# Design review: a minibinder for a Bacillota N-acetyltransferase domain-containing protein

Target sequence: MVDPKKMKLEIIQASTLDLLRINIALTKYDHYNKAIQSPQSLGKDTGEHFVYIDTVDQKSLGYLKLMKTNLTGTCWLQSFLILPDYIGQGFGRQFFYDFCRDYIQARHYNRIYLTCHLDNTPAILFWSSLGFHKYNDIENVMPVYEKAAYDLYYLDL

Starting binder sequence: MLTEKEKEENRELFENFIDVLMKAVDKLEEKGIKNISEEAFEIFKEALKFLKENYEKTNDKDEVKAYIERLEKLIKILEQ

Modelled complex:
């Protein structure tokens, strides 16, 4: 990384072309499991899609998908990722922090839910470092279980 | 070496890519293909290359072949 301090990072709603760029970048790697949650629904009309973009060079660094839940004041962070070229440089934490400041606070959400695969230790550590806790009572929050492959996590805001 | 889980995840990503790509092609055709930006044209060319390289990863090979042919025809028109 030559000069990351010259970047101007912003979150914008993803265009169709932004989503296409993200998909192409993700598939250039043989095995990319840095997606924090399931990658399905990229580009589907079932939520809000955002990209983390450097406005200086117009390069996308990351992507997230936000869903509403059936619980007032809560939201579902269905997808969250940093592109491989930017992993390990603190951009994931910065992206999440900027998203909370720019969107979560403005929308008055008081809790974020997400799921994380049991085998995805890097993601579990990442979310734990941001203050997420494992939710021990998964019933009635989300129908997101199949053979205990995932745990539900939450962050109170 | 990819695990079976990783193979399935890659297949899901490829299928999502196709869905987004076809929506983008549909929108371009609605607006008139000559209105394409240079940036979008380069992305469609990259997308075609990617489809051809990853054709074998899908269970719906005949469908993907049809998408490749549709995109090839579109790009050929635009290169004129």
């Amino acid at each position: 990384m030559v000069d990351p301090k010259k970047m101007k990072l912003e979150i914008i709603q993803a265009s169709t072309l932004d989503l296409l760029r993200i998909n192409i970048a993700l598939t250039k790697y043989d095995h990319y499991n840095k997606a924090i949650q399931s990658p399905q629904s990229l580009g589907k009309d079932t939520g809000e899609h955002f990209v983390y973009i450097d406005t200086v060079d117009q390069k996308s660094l990351g992507y997230l998908k936000l869903m509403k839940t059936n619980l007032t004041g809560t939201c579902w962070l269905q997808s969250f990722l940093i592109l491989p070229d930017y992993i390990g440089q603190g951009f994931g934490r910065q992206f999440f922090y900027d998203f909370c400041r720019d969107y979560i606070q403005a929308r008055h959400y008081n809790r974020i839910y997400l799921t994380c695969h049991l085998d995805n230790t890097p993601a579990i550590l990442f979310w734990s470092s941001l203050g997420f806790h494992k939710y021990n009572d998964i019933e009635n929050v989300m129908p997101v279980y199949e053979k205990a492959a995932y745990d539900l996590y939450y962050l109170d805001l | 070496m990819l695990t079976e889980k990783e193979k399935e995840e890659n297949r899901e990503l490829f299928e999502n890519f196709i869905d987004v790509l076809m929506k983008a092609v549909d929108k371009l055709e609605e607006k008139g293909i000559k209105n394409i930006s240079e940036e979008a044209f380069e992305i469609f060319k990259e997308a075609l290359k990617f489809l051809k390289e990853n054709y074998e990863k899908t269970n719906d090979k005949d469908e993907v072949k049809a998408y490749i042919e549709r995109l090839e025809k579109l790009i050929k028109i635009l290169e004129q």

The target was an N-acetyltransferase domain-containing protein from Bacillota, and the binder was an 80-residue minibinder. The site centred on a helical stretch of the target from T16 to K28, where leucines and an isoleucine lay among polar and charged residues, and extended into the loop that followed. All structures were computed, and every verdict on binding came from a prediction about the interface, with nothing measured.

Each mutant was built from and compared with the best design at that point, called the template. The first template was the starting design, which could not be placed reliably on the target.

## E to W at position 12 and A to N at position 24

In the prediction, this double mutant behaved as a poorer binder than the template. Both mutations lay in binder helix 1, one replacing an acid with a large aromatic ring and the other replacing alanine with a polar amide. Neither design had a dependable position on the target, so contacts could not explain the decline. The template stayed as it was.

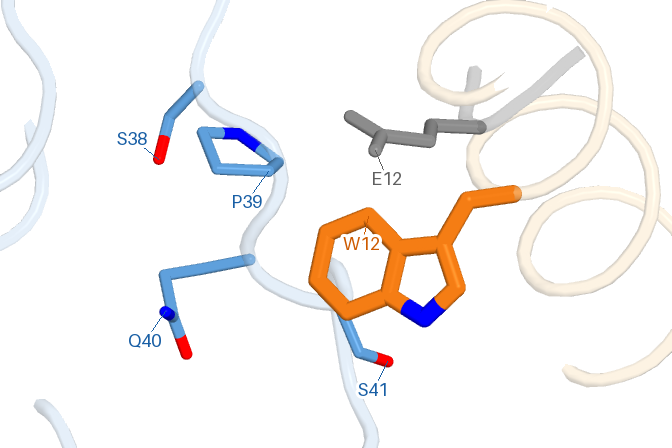
E to W at binder position 12, with the old side chain in gray, the new one in orange and target residues S38, P39, Q40 and S41 in blue. Dashes in these pictures mark polar contacts in a single prediction; the description keeps to bonds found in a majority of the models.

## E to Q at position 6 and F to P at position 17

These two helix 1 mutations made the binder inferior to the template in predicted binding. Again there was no trustworthy complex to inspect. Proline lacks the backbone hydrogen bond donor that a helix relies on and may have distorted this one, but its effect was not separated from the loss of charge at position 6. Both were dropped.

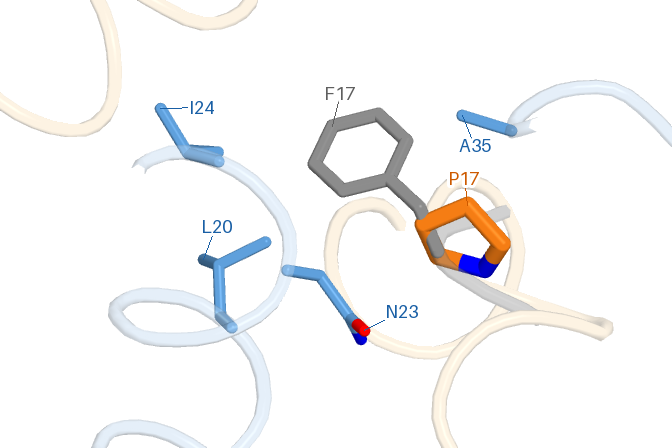
F to P at binder position 17, with target residues L20, N23, I24 and A35.

## L to F at position 13

This mutant was predicted to bind far more strongly than the template. The binder now took a well-defined position, with F13 in helix 1 resting against target N23, L26, T27 and Y32. A broad, flat ring probably covered this partly polar patch better than a branched leucine could, giving the helix an anchor. The mutant became the template.

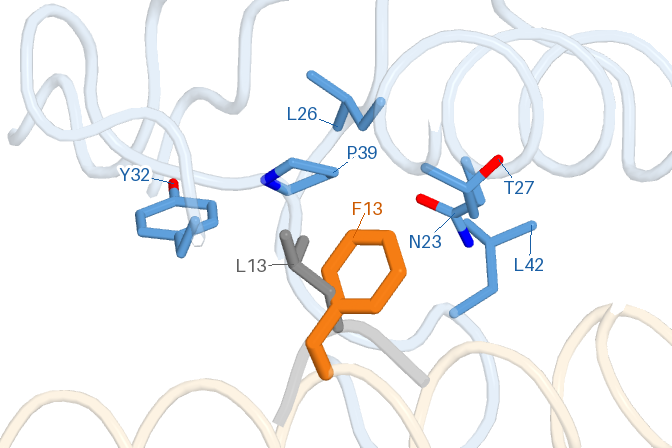
L to F at binder position 13, with target residues including N23, L26, T27 and Y32.

## F to M at position 17

The mutant's affinity was estimated to be far lower than the template's. Binder F17, one helical turn from F13, had lain against target L20, N23, I24 and T27, and with methionine the binder's placement became uncertain. Since methionine is also hydrophobic, the result suggested that the ring's shape or rigidity mattered. F17 was retained.

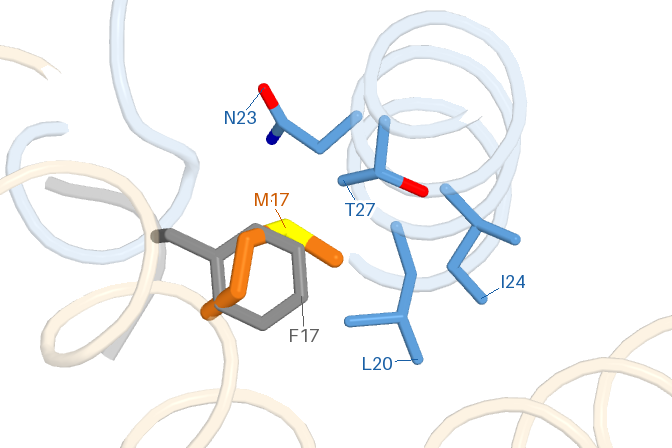
F to M at binder position 17, with target residues L20, N23, I24 and T27.

## L to R at position 21 and E to L at position 46

As modelled, this mutant behaved as a severely compromised binder. In the template, L21 in helix 1 had touched target L20, and E46 in helix 2 had touched target I24. The mutant gave no reliable complex. Putting a charge against the target's leucine was a plausible cause, although neither mutation was tested alone. The pair was discarded.

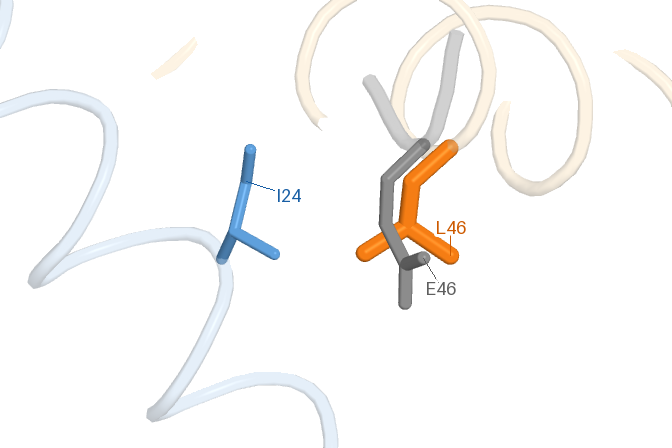
E to L at binder position 46, laid onto the template's pose, with target residue I24.

## F to Q at position 17

Glutamine made the binder far inferior to the template in computed binding. No well-defined interface replaced the one in which binder F17 had met target L20, N23, I24 and T27. An amide could in principle hydrogen bond to the polar members of that group, but it apparently could not substitute for the ring's packing surface. The template was unchanged.

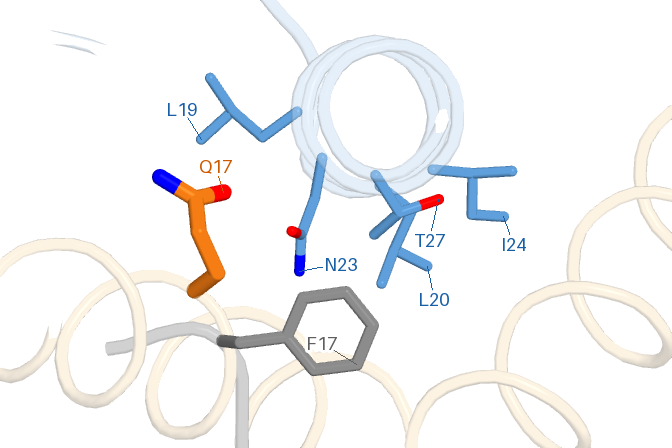
F to Q at binder position 17, with target residues L19, L20, N23, I24 and T27.

## A to W at position 24 and I to W at position 43

This mutant was expected to bind much less strongly than the template. Binder A24 in helix 1 had only grazed target T16 and L20, whereas binder I43 in helix 2 had nestled among target L17, L20, R21 and I24. With two tryptophans, the binder could no longer be positioned with confidence. Excess bulk at either position may have held the helices off the target, and neither mutation was kept.

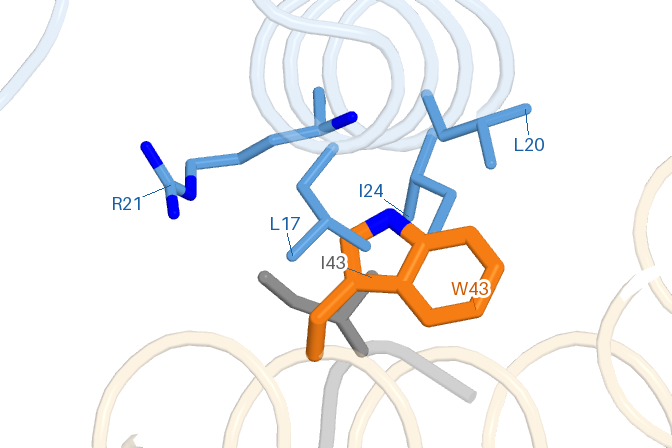
I to W at binder position 43, with target residues L17, L20, R21 and I24.

## E to L at position 39

Predicted affinity fell far below the template's. Binder E39 in helix 2 had made only marginal contact with target R21, yet replacing it left the binding mode unresolved. So light a contact did not explain so large a loss, though attraction between an acid and an arginine can act without close packing. E39 stayed.

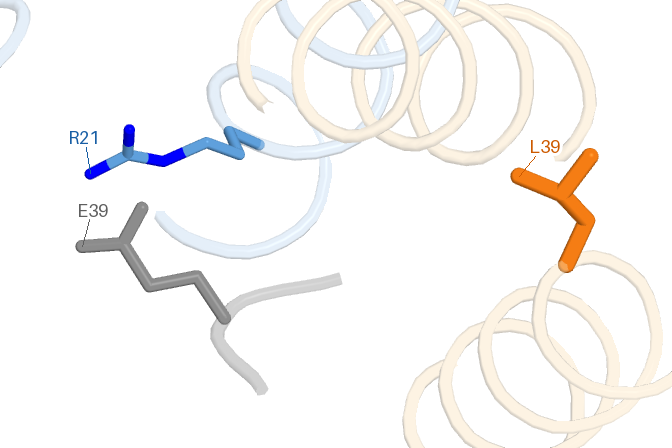
E to L at binder position 39, laid onto the template's pose, with target residue R21.

## F to N at position 17

The asparagine mutant behaved as a much weaker binder in the prediction. It had no dependable placement, and its short, polar side chain seemed ill suited to spanning target L20, N23, I24 and T27 as binder F17 had. Like methionine and glutamine, it lacked a ring, and it too was rejected.

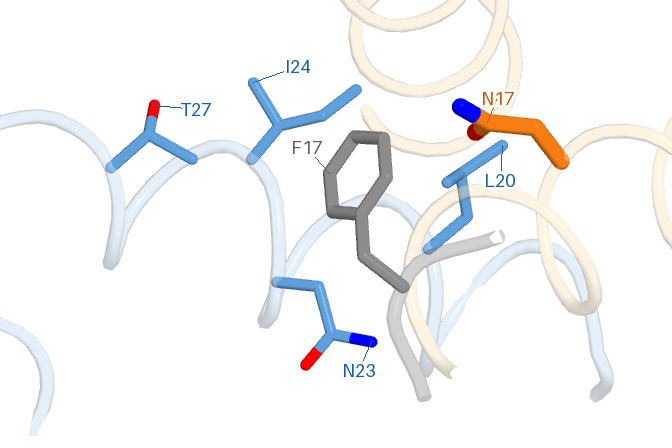
F to N at binder position 17, laid onto the template's pose, with target residues L20, N23, I24 and T27.

## N to T at position 10 and F to V at position 17

In modelled binding, these helix 1 mutations left the design far inferior to the template. Binder N10 had hydrogen bonded to the backbone of target Y32, and binder F17 had covered its patch on the target helix. Afterwards, no contacts could be assigned reliably. Losing the ring could have been enough, given the single mutants at position 17, but the threonine's share was unknown. Neither was carried forward.

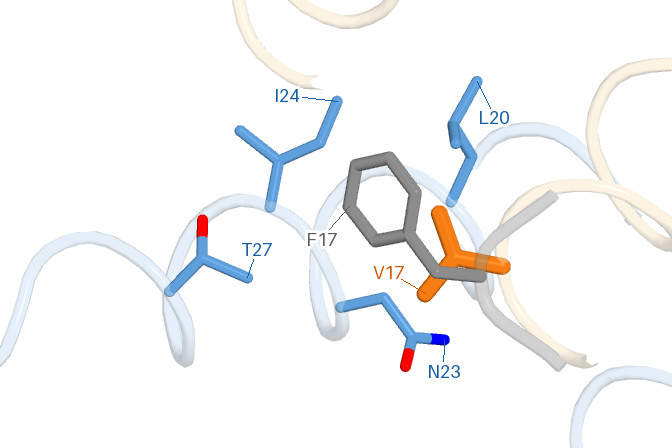
F to V at binder position 17, with target residues L20, N23, I24 and T27.

## E to V at position 39

The prediction had this mutant binding far less strongly than the template. As with leucine, removing the binder's acid near target R21 left the complex poorly defined. Similar losses with two nonpolar side chains of different size pointed to a need for charge or polarity here, although the slight original contact could not establish that. The template kept E39.

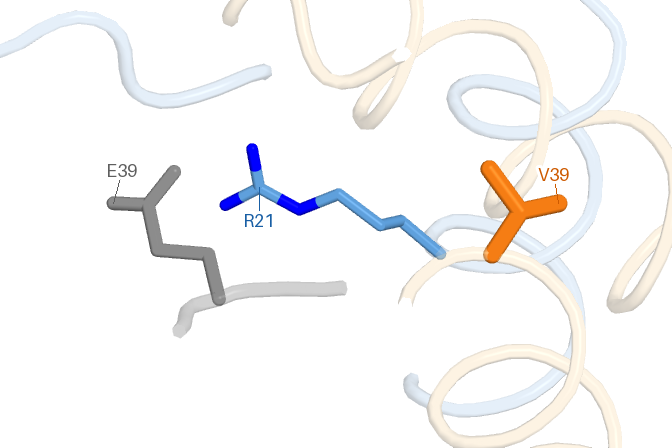
E to V at binder position 39, laid onto the template's pose, with target residue R21.

## V to I at position 20

This mutant's affinity was estimated to be lower than the template's. Binder V20 in helix 1 had touched both target L19 and L20, while isoleucine reached only L20. Elsewhere, binder L2 lost contact with target H31, and binder I43 with target R21. The extra carbon may have nudged the binder out of a close fit, and valine was retained.

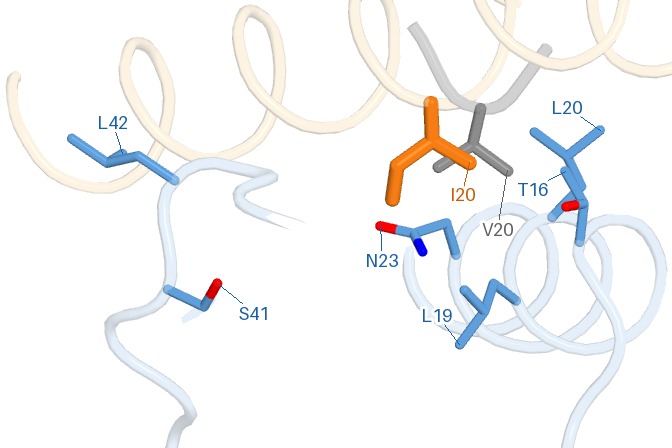
V to I at binder position 20, with target residues T16, L19, L20, N23, S41 and L42.

## F to N at position 13

This mutant was modelled as a badly compromised binder. Where binder F13 had rested on target N23, L26, T27 and Y32, asparagine merely brushed target I36, Q37 and S38. The hydrogen bond from binder N10 to the target Y32 backbone also disappeared, as did the contact between binder I43 and target I24. These wider losses supported an anchoring role for F13, which stayed.

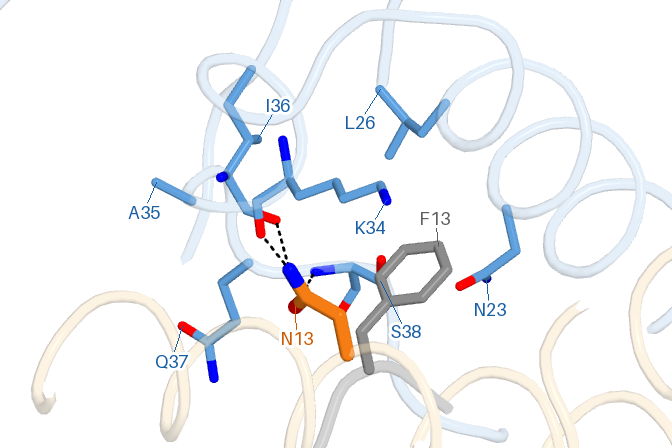
F to N at binder position 13, with target residues including N23, L26, I36, Q37 and S38.

## I to L at position 43

Leucine made the binder superior to the template in predicted binding. Binder L43 kept the contacts with target L17, R21 and I24 but gave up target L20, while binder K5 gained a contact with target H117. Moving the side chain's branch away from the backbone preserved size and hydrophobicity, and may have eased the fit or favored the helix. This mutant, carrying F13 and L43, became the template.

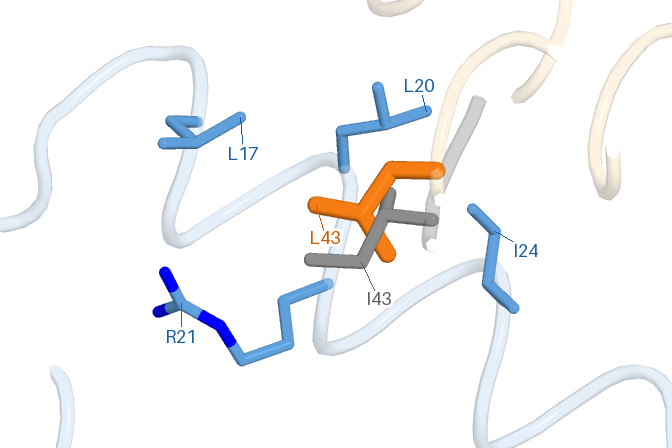
I to L at binder position 43, with target residues L17, L20, R21 and I24.

## L to Q at position 43 and F to I at position 50

This mutant was computed to bind much less strongly than the template. In binder helix 2, L43 had met target L17, R21 and I24, and F50 had met target T27 and Y32. With the first made polar and the second stripped of its ring, the binder had no credible placement. Either change could have undermined the packing, and both were dropped.

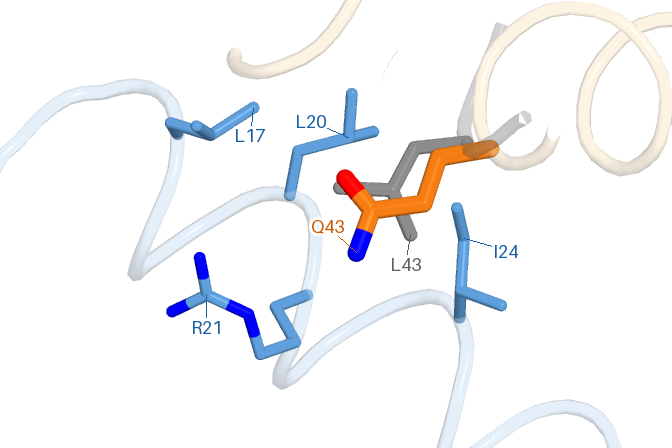
L to Q at binder position 43, laid onto the template's pose, with target residues L17, L20, R21 and I24.

## E to K at position 9 and K to E at position 27

With these two charge reversals in helix 1, predicted affinity was far higher than the template's. Binder E9 had touched and hydrogen bonded to target H31, whereas K9 lay against target K34. Binder E27 kept the hydrogen bond to target T16 that K27 had made and added packing against it.

The binder also shifted on the target. Its E6 and N10 left target H31, and N10 lost a hydrogen bond to the target D30 backbone. In exchange, binder F13 reached target S38, and binder N16 hydrogen bonded to that serine's side chain and backbone. Neither new residue formed a salt bridge, so the gain may have come from the new seating against the loop. It could not be credited to either mutation alone, and both were kept.

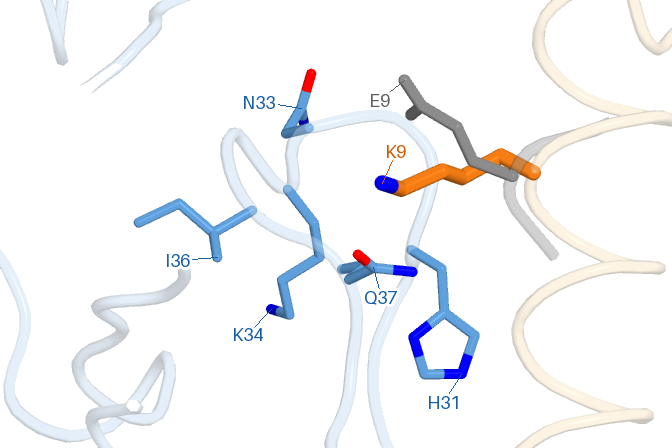
E to K at binder position 9, with target residues H31, N33, K34, I36 and Q37.

## The resulting design

The best design overall: MLTEKEKEKNREFFENFIDVLMKAVDELEEKGIKNISEEAFELFKEALKFLKENYEKTNDKDEVKAYIERLEKLIKILEQ

It combined E to K at position 9, L to F at position 13, K to E at position 27 and I to L at position 43. Its predicted binding was far better than the starting design's, and its interface was modelled with confidence.

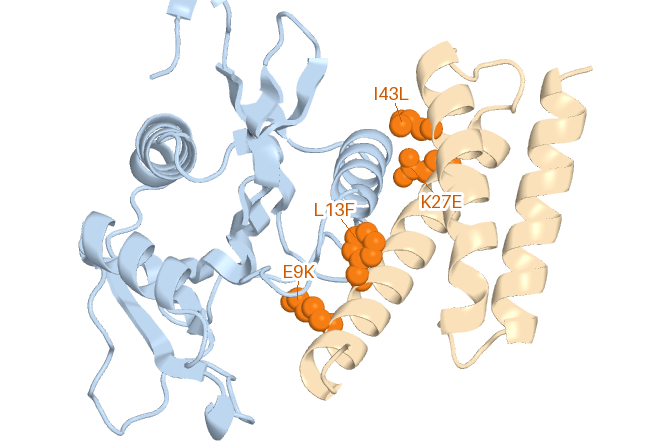
The whole final complex, with the target in pale blue, the binder in pale orange and the side chains that differ from the start as orange spheres.

## What this target wants from a binder

The predictions favored phenylalanines at binder positions 13 and 17, together covering target N23, I24, L26 and T27. Around them, modest aliphatic side chains suited the target's hydrophobic residues. Valine was preferred to isoleucine at binder position 20, against target L19 and L20, and leucine to isoleucine at position 43, against target R21 and I24. Binder L21, A40, F44 and F50 completed the packing, though none was tested alone.

Polar contacts bordered this core in the best model. Binder N16 hydrogen bonded to target S38, binder D19 to target S41, and binder E27 to target T16. Salt bridges joined binder K5, D19, E39 and E46 to target D119, K44, R21 and K28, respectively. Of these residues, only E39 was supported by single mutants, while E27 was favored as a pair with K9.

The predictions argued against giving up either ring at positions 13 and 17, making position 39 nonpolar, or enlarging position 20. On the less specific evidence of double mutants, they also disfavored putting tryptophans, charges or polar amides in place of the binder's aliphatic contact residues.